# A nanobody against a DUF4398 domain protein

The target is a DUF4398 domain-containing protein from Pseudomonadota, possibly just one domain of it.

Target sequence: MSLDYRKECMMNPDVNGTPTYELAETGKHDLASMLACCAAEADSYWRQAEGERQCAAPYYFERAAILLRKAKDYSGEIDICERWKAIANDYKRQPMVKARQAALVHKGPRAEAILARLKKAKELVRKEKVARVKQAR

Its binding site combines helical residues, including Glu8, Tyr21, Tyr59, Tyr60 and Arg110, with loops around Asn12, Gln54 and Leu104. The binder is a nanobody with three variable loops, CDR1 to CDR3.

Starting sequence: QVQLQESGGGLVQAGGSLRLSCAASGSISSIYETGWYRQAPGKEREFVAAINVFDDINYADSVKGRFTISRDNAKNTVYLQMNSLKPEDTAVYYCAVRRYSSIKFRYWGQGTQVTVSS

This is the structural model for those sequences.
Amino acid sequence: MSLDYRKECMMNPDVNGTPTYELAETGKHDLASMLACCAAEADSYWRQAEGERQCAAPYYFERAAILLRKAKDYSGEIDICERWKAIANDYKRQPMVKARQAALVHKGPRAEAILARLKKAKELVRKEKVARVKQAR
Amino acid sequence: QVQLQESGGGLVQAGGSLRLSCAASGSISSIYETGWYRQAPGKEREFVAAINVFDDINYADSVKGRFTISRDNAKNTVYLQMNSLKPEDTAVYYCAVRRYSSIKFRYWGQGTQVTVSS
């Protein structure tokens, strides 16, 4: 019991003591806030012991990606979507996920939407490069 | 502390439907995610469906398209609508919650029996 309590306490994602879900209530339209939440979620995920990891929440990664797209920062959008992809790929290999004993967070609609968004962002970077080459002529 | 009460189980013919309910009470304000799990005799408990506060919904592959999870925040209740039931869905169904402070489902209901006859 006590070991589980310590793991649980150490794994609560927060930004300077404020839980990520609280930051989302007031800051879901603020890029800096959503990026900070992504960092906290990723840090919490990777600090868990290999083979015992619970998934990060995809919500913050999608929010940050949406805001980066609105700012036309497609390289930033790629970066944040790839951070989620790395987590999802690791999570699907966890023993409890393979044993069908844990939620399939990596296969949920929001998780898959982030991967689709990554593909589109890569296309937009390519189109932006082509447009710059044409203008320079 | 969180207390969970499942209801809605029973005996049903194959192809039928049931709706399970999981009513939460106690310290419910910090519930992050509610999940449904099931355990058939002689088998490991397995994941069925989950819903979190952001309405991220996840289903086991074996129930996608047949089962629907939903939440009524006014009643602090999560539902599992089970349609097109098969004999292999026969199990004790448990609801479980985890809080923001925990990565593990620490609060479990007592379970409700679902039996699907062929």

Residues are numbered sequentially along each chain, not by an antibody scheme. All structures and binding effects here are computed, and none has been measured. Each mutant is made from, and compared with, the best design so far, called the template. Substitutions are always in the nanobody.

## Arg106 and the CDR2 contacts

Arg106→Lys alters a CDR3 residue that packs against the target's Glu8 and forms a salt bridge with it. Predicted binding is weaker, and the template stays. The mutant has no reliable pose. Lysine keeps the charge, so arginine's reach or its flat, hydrogen-bonding guanidinium group may matter.

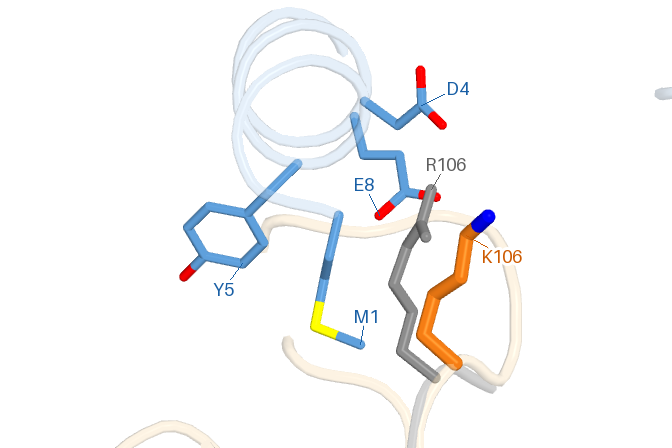
Arg106→Lys near the target's Tyr5 and Glu8, with the old side chain gray, the new one orange and target residues blue. Only one of the repeated predictions is pictured each time, with dashes for its possible hydrogen bonds; the text goes by what most predictions agree on, which may be fewer bonds.

The next mutant combines Phe54→Thr and Asp56→Thr in CDR2 with Ser101→Ile and Ser102→Arg in CDR3. Phe54 lies against the target's Tyr21, Tyr59 and Tyr60 and makes a backbone hydrogen bond to Arg110, with which Asp56 forms a salt bridge. Both serines sit by the target's Glu8. This is a far poorer predicted binder, and it cannot be placed confidently. Losing the ring and the charge could explain that, but no substitution is isolated.

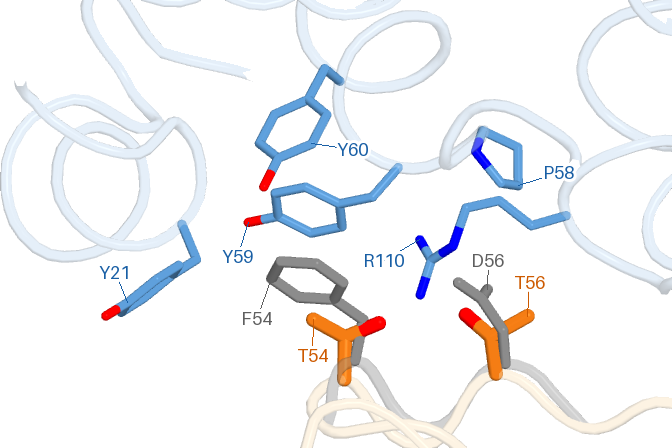
Phe54→Thr and Asp56→Thr, laid onto the template's pose, near the target's Tyr21, Tyr59, Tyr60 and Arg110.

Phe54→Ile changes only the residue among the target's tyrosines. Predicted affinity is much lower, with no dependable pose. Isoleucine is also hydrophobic, which suggests that this patch needs the broad face of a ring.

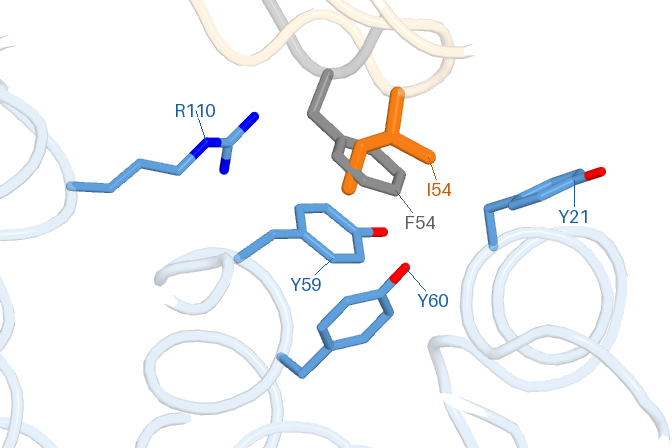
Phe54→Ile beside the target's Tyr21, Tyr59, Tyr60 and Arg110.

Arg106→Ser puts a small, neutral residue where arginine pairs with the target's Glu8. The mutant is a poorer predicted binder, and its placement is uncertain. Like lysine, serine probably cannot reproduce arginine's grip on the carboxylate.

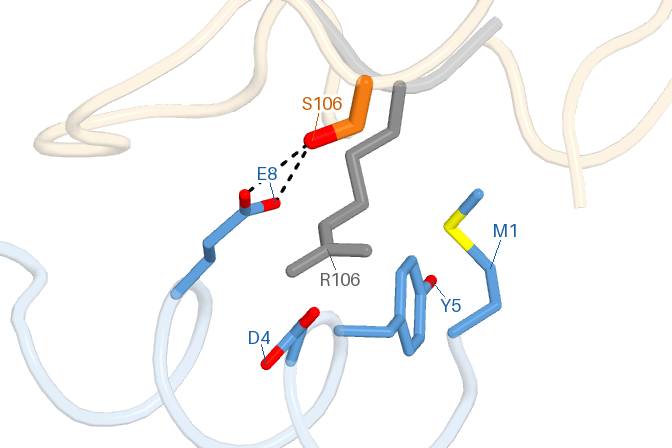
Arg106→Ser near the target's Tyr5 and Glu8.

Phe54→Val, Asn58→Met, Tyr59→Met and Tyr100→Met come together. Besides Phe54's tyrosine contacts, the nanobody's Asn58 packs on the target's Leu104, its Tyr59 grazes that leucine, and its Tyr100 rests on Tyr21. Predicted binding is much weaker, and no convincing complex emerges. Losing Phe54 might suffice, so the methionines cannot be judged. The starting design remains the template.

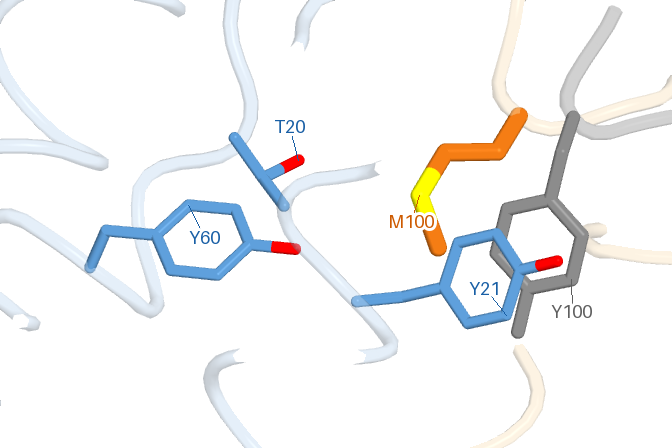
Tyr100→Met, laid onto the template's pose, near the target's Thr20, Tyr21 and Tyr60.

## Along CDR3

Arg99→Leu replaces a residue with no steady target contact. Predicted affinity is higher, and this mutant becomes the template. Leu99 makes no steady contact either. Elsewhere, Tyr32 gains packing on the target's Ala57, framework Phe47 packs on Leu104, and Arg106 hydrogen-bonds to Gln54, while Ile103 loses its packing on that glutamine. The effect seems indirect, perhaps through the loop's shape.

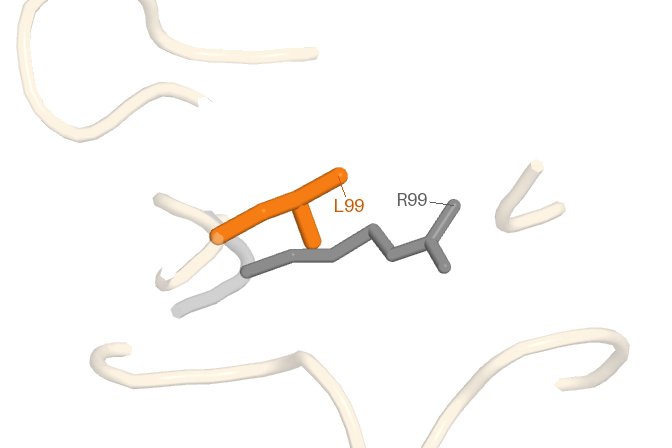
Arg99→Leu, with no target residue close enough to be drawn.

Arg98→Asp, Ser101→Phe, Ser102→Trp and Ile103→Phe reverse a charge and add aromatic rings. Ser101 has a backbone hydrogen bond to the target's Asn12, while the others only brush the surface around Asn12 and Gln54. The result is a much poorer predicted binder without a trustworthy pose, and it is dropped. Crowding or the charge reversal could be responsible.

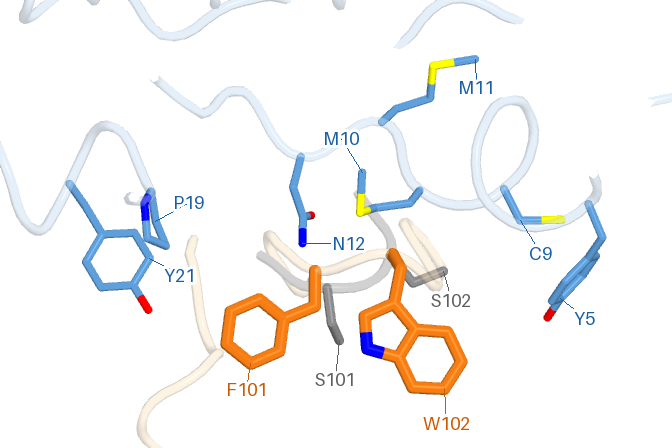
Ser101→Phe and Ser102→Trp, laid onto the template's pose, near the target's Cys9, Asn12 and Tyr21.

## CDR2 and neighboring CDR1

Val53→Arg lengthens a CDR2 residue that has no lasting contact with the target. Predicted binding is stronger, so the substitution is carried forward. Arg53 packs on the target's Tyr21 and forms a salt bridge with Glu25. Its long stem and charged tip appear to suit an aromatic ring with an acid just beyond.

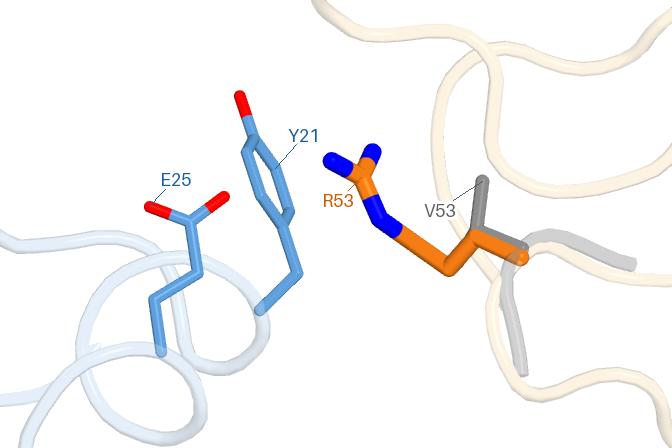
Val53→Arg beside the target's Tyr21 and Glu25.

Asp56→Glu adds one methylene group to the salt-bridge partner of the target's Arg110. Predicted affinity is far lower, and the pose becomes uncertain. Since the charge is unchanged, the position of the carboxylate probably matters.

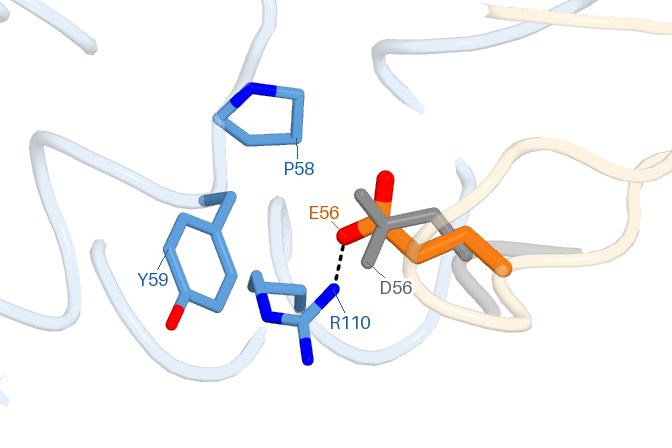
Asp56→Glu near the target's Pro58, Tyr59 and Arg110.

Glu33→Asp shortens a CDR1 residue that just reaches the target's Ala103. Predicted binding is about the same, and the template keeps Glu33. Asp33 has no steady contact. Asp56 gains packing on the target's Pro58, while Tyr32, Ser101 and Ile103 lose contacts with Ala57, Glu41 and Glu8, respectively. Position 33 seems peripheral.

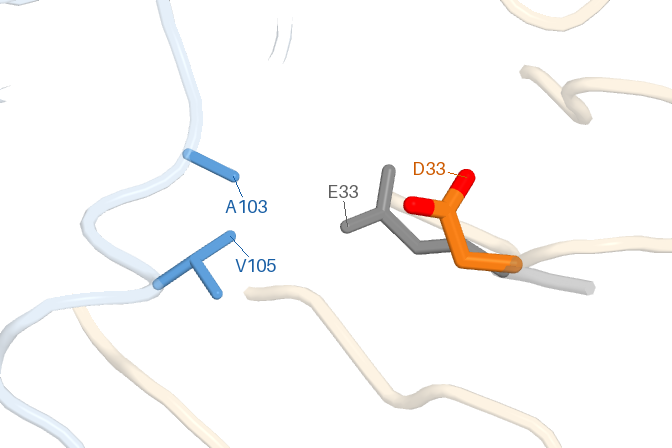
Glu33→Asp near the target's Ala103 and Val105.

Phe54→Glu puts an acid in place of the ring, which in this template touches the target's Ala24 as well as the tyrosines. This mutant is a far poorer predicted binder and finds no reliable pose. The target's Arg110 is close, but any attraction apparently cannot replace aromatic packing.

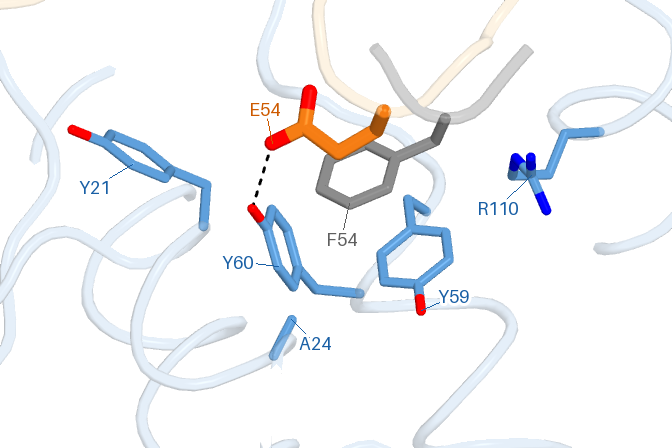
Phe54→Glu near the target's Tyr21, Ala24, Tyr59, Tyr60 and Arg110.

Arg53→Phe replaces the residue spanning the target's Tyr21 and Glu25. Predicted binding is much weaker, and Arg53 stays. Phe53 still packs on Tyr21, but the salt bridge is gone and several CDR3 contacts change. Packing alone seems insufficient. Valine also lacked the bridge, so the size of the loss may additionally reflect an awkward fit for the ring.

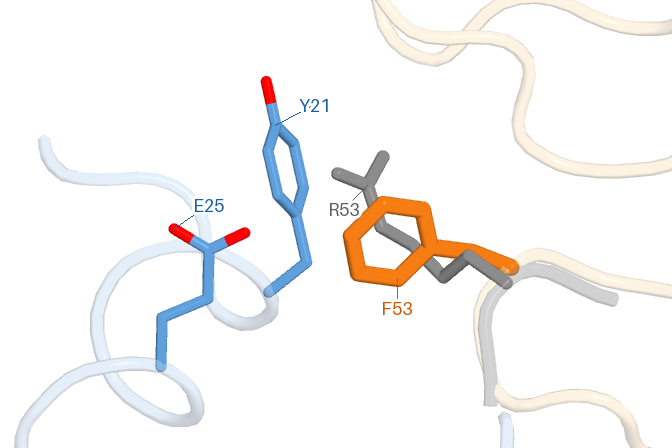
Arg53→Phe beside the target's Tyr21 and Glu25.

Asn58→Arg changes a residue that packs on the target's Leu104 and, in this template, hydrogen-bonds to its backbone. Predicted affinity is much lower, with no well-defined complex. A short amide can meet a backbone at close range, whereas arginine may be too long.

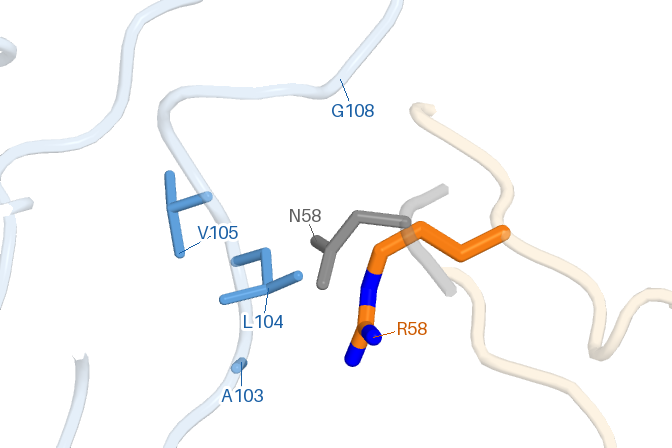
Asn58→Arg near the target's Ala103, Leu104, Val105 and Gly108.

Asp56→Leu offers the target's Arg110 a partner of similar shape but no charge. It makes a much poorer predicted binder whose position is unresolved. Together with the glutamate mutant, this suggests that both charge and short length count. The template still differs from the start only by Leu99 and Arg53.

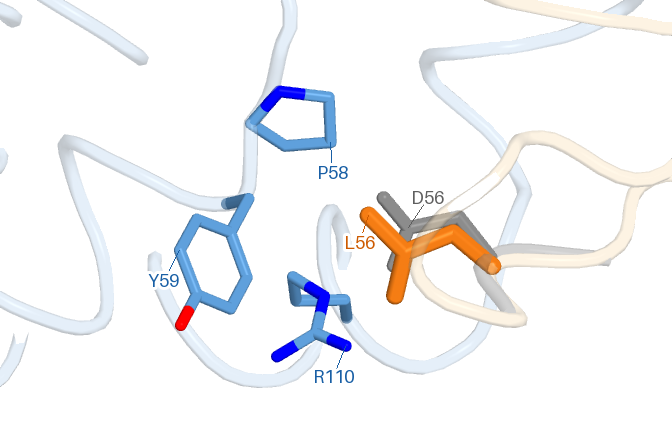
Asp56→Leu, laid onto the template's pose, near the target's Pro58, Tyr59 and Arg110.

## The surface around the target's Asn12

Tyr100→Phe removes the hydroxyl from a CDR3 ring that packs on the target's Glu8, Asn12 and Tyr21. Predicted binding is weaker, so Tyr100 is retained. The pose shifts, and Phe100 keeps only the Tyr21 packing while making a backbone hydrogen bond to Asn12. A polar group on the ring may help seat the loop, although the contacts show no hydrogen bond from the original hydroxyl.

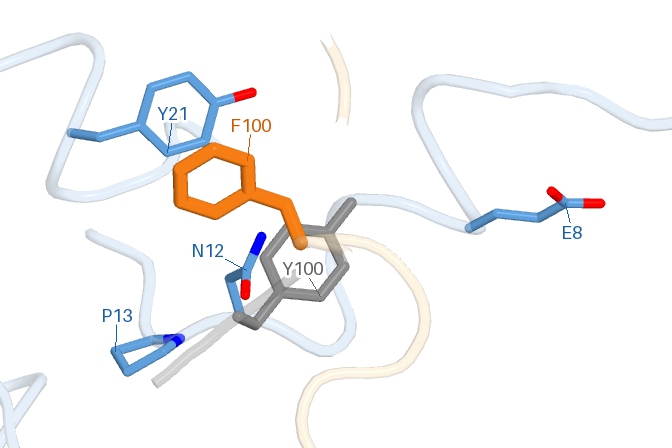
Tyr100→Phe near the target's Glu8, Asn12, Pro13 and Tyr21.

Ser102→Asn enlarges a polar residue that rests against the target's Ser44 in this template. The mutant is a better predicted binder and becomes the new template. Asn102 only grazes the target's Asn12, and the nanobody's Lys104 gains packing on Glu8. These modest changes do not clearly explain the gain.

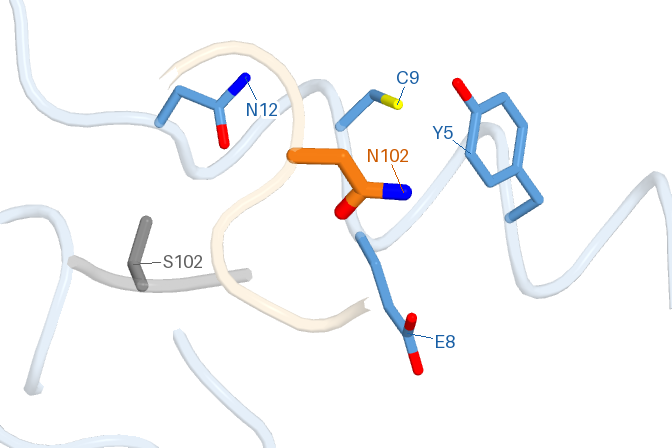
Ser102→Asn, with the old binder laid onto the new pose, near the target's Tyr5, Glu8, Cys9 and Asn12.

Tyr32→Val, Tyr59→Gly, Tyr100→Arg and Arg106→Asn span all three loops. Tyr32 packs on the target's Ala57, and the nanobody's Tyr59 skims Leu104. Tyr100 contacts the target's Asn12, Pro13 and Tyr21, while Arg106 hydrogen-bonds to Gln54. Predicted affinity is far lower, no credible pose is found, and the template stands. Stripping out rings and Arg106 together may cost too much contact, but their shares cannot be separated.

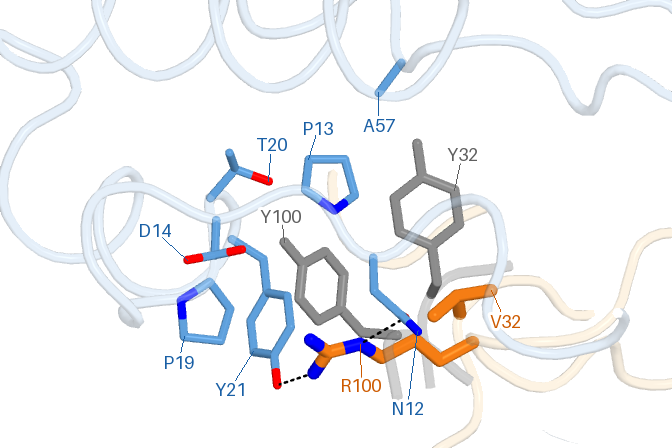
Tyr100→Arg and Tyr32→Val near the target's Asn12, Pro13, Tyr21 and Ala57.

Tyr32→Phe, Ile57→Thr, Tyr100→His and Ile103→Tyr also span all three loops. Tyr32 and Tyr100 start with the contacts just described. Ile57 brushes the target's Gly108 and Pro109, and Ile103 loosely touches residues including Asn12 and Gln54. Predicted binding is stronger, and all four substitutions are kept.

Phe32 packs on the target's Tyr21 as well as Ala57, while Thr57 remains marginal. His100 hydrogen-bonds to the target's Asn12 and packs on it, Pro19 and Tyr21. Tyr103 packs on Glu8 and Asn12, hydrogen-bonding to the backbone of the former and to the latter. Arg106 trades the target's Gln54 for a salt bridge with Glu8, and Arg98 takes over the Gln54 hydrogen bond. Rings with polar groups plausibly suit this partly polar surface, though no substitution can be credited alone.

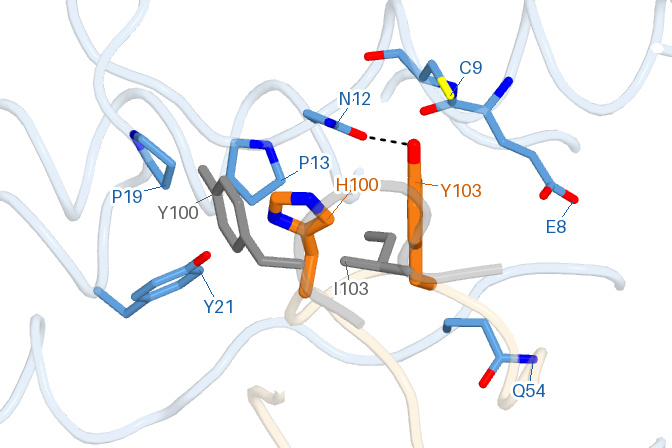
Tyr100→His and Ile103→Tyr near the target's Glu8, Asn12, Pro19 and Tyr21.

## The whole interface

That mutant is the best design overall, a far better predicted binder than the start, with a confidently modelled interface. It carries Tyr32→Phe, Val53→Arg, Ile57→Thr, Arg99→Leu, Tyr100→His, Ser102→Asn and Ile103→Tyr. In this complex, Asn102 also hydrogen-bonds to the target's Glu41 and Gln48 and to the backbone of Tyr45 and Cys55.

Final sequence: QVQLQESGGGLVQAGGSLRLSCAASGSISSIFETGWYRQAPGKEREFVAAINRFDDTNYADSVKGRFTISRDNAKNTVYLQMNSLKPEDTAVYYCAVRLHSNYKFRYWGQGTQVTVSS

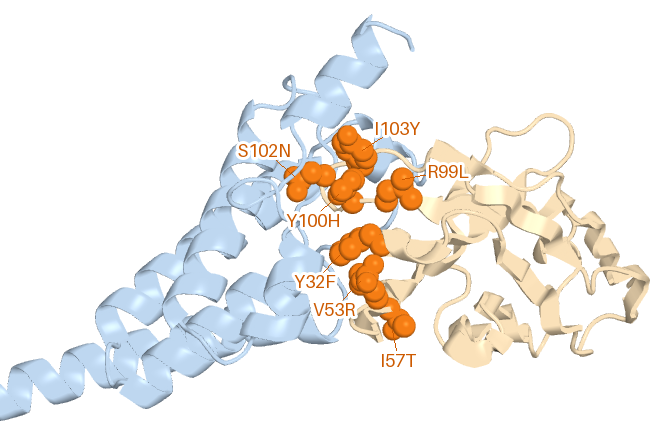
The final complex, with the target pale blue, the nanobody pale orange and side chains that differ from the start as orange spheres.

## What this target wants

The predictions favor a closely fitted CDR2: Phe54's ring against the target's tyrosines, short, acidic Asp56 at Arg110, compact Asn58 at the Leu104 backbone, and Arg53 reaching past Tyr21 to Glu25. Framework residues Phe47 and Asp61, never varied, add contacts with the target's 100–104 loop and Lys107.

In CDR3, they favor Arg106 opposite the target's Glu8, leucine over arginine at 99, and asparagine over serine at 102. His100 and Tyr103 around the target's Asn12, with Phe32 in CDR1, are supported only as part of a group that includes Thr57.

The predictions argue against non-aromatic residues at 54, a longer or uncharged residue at 56, arginine at 58, phenylalanine at 53 or 100, and lysine or serine at 106. Even conservative substitutions can lower predicted affinity here, so a side chain's shape and reach deserve as much attention as its charge.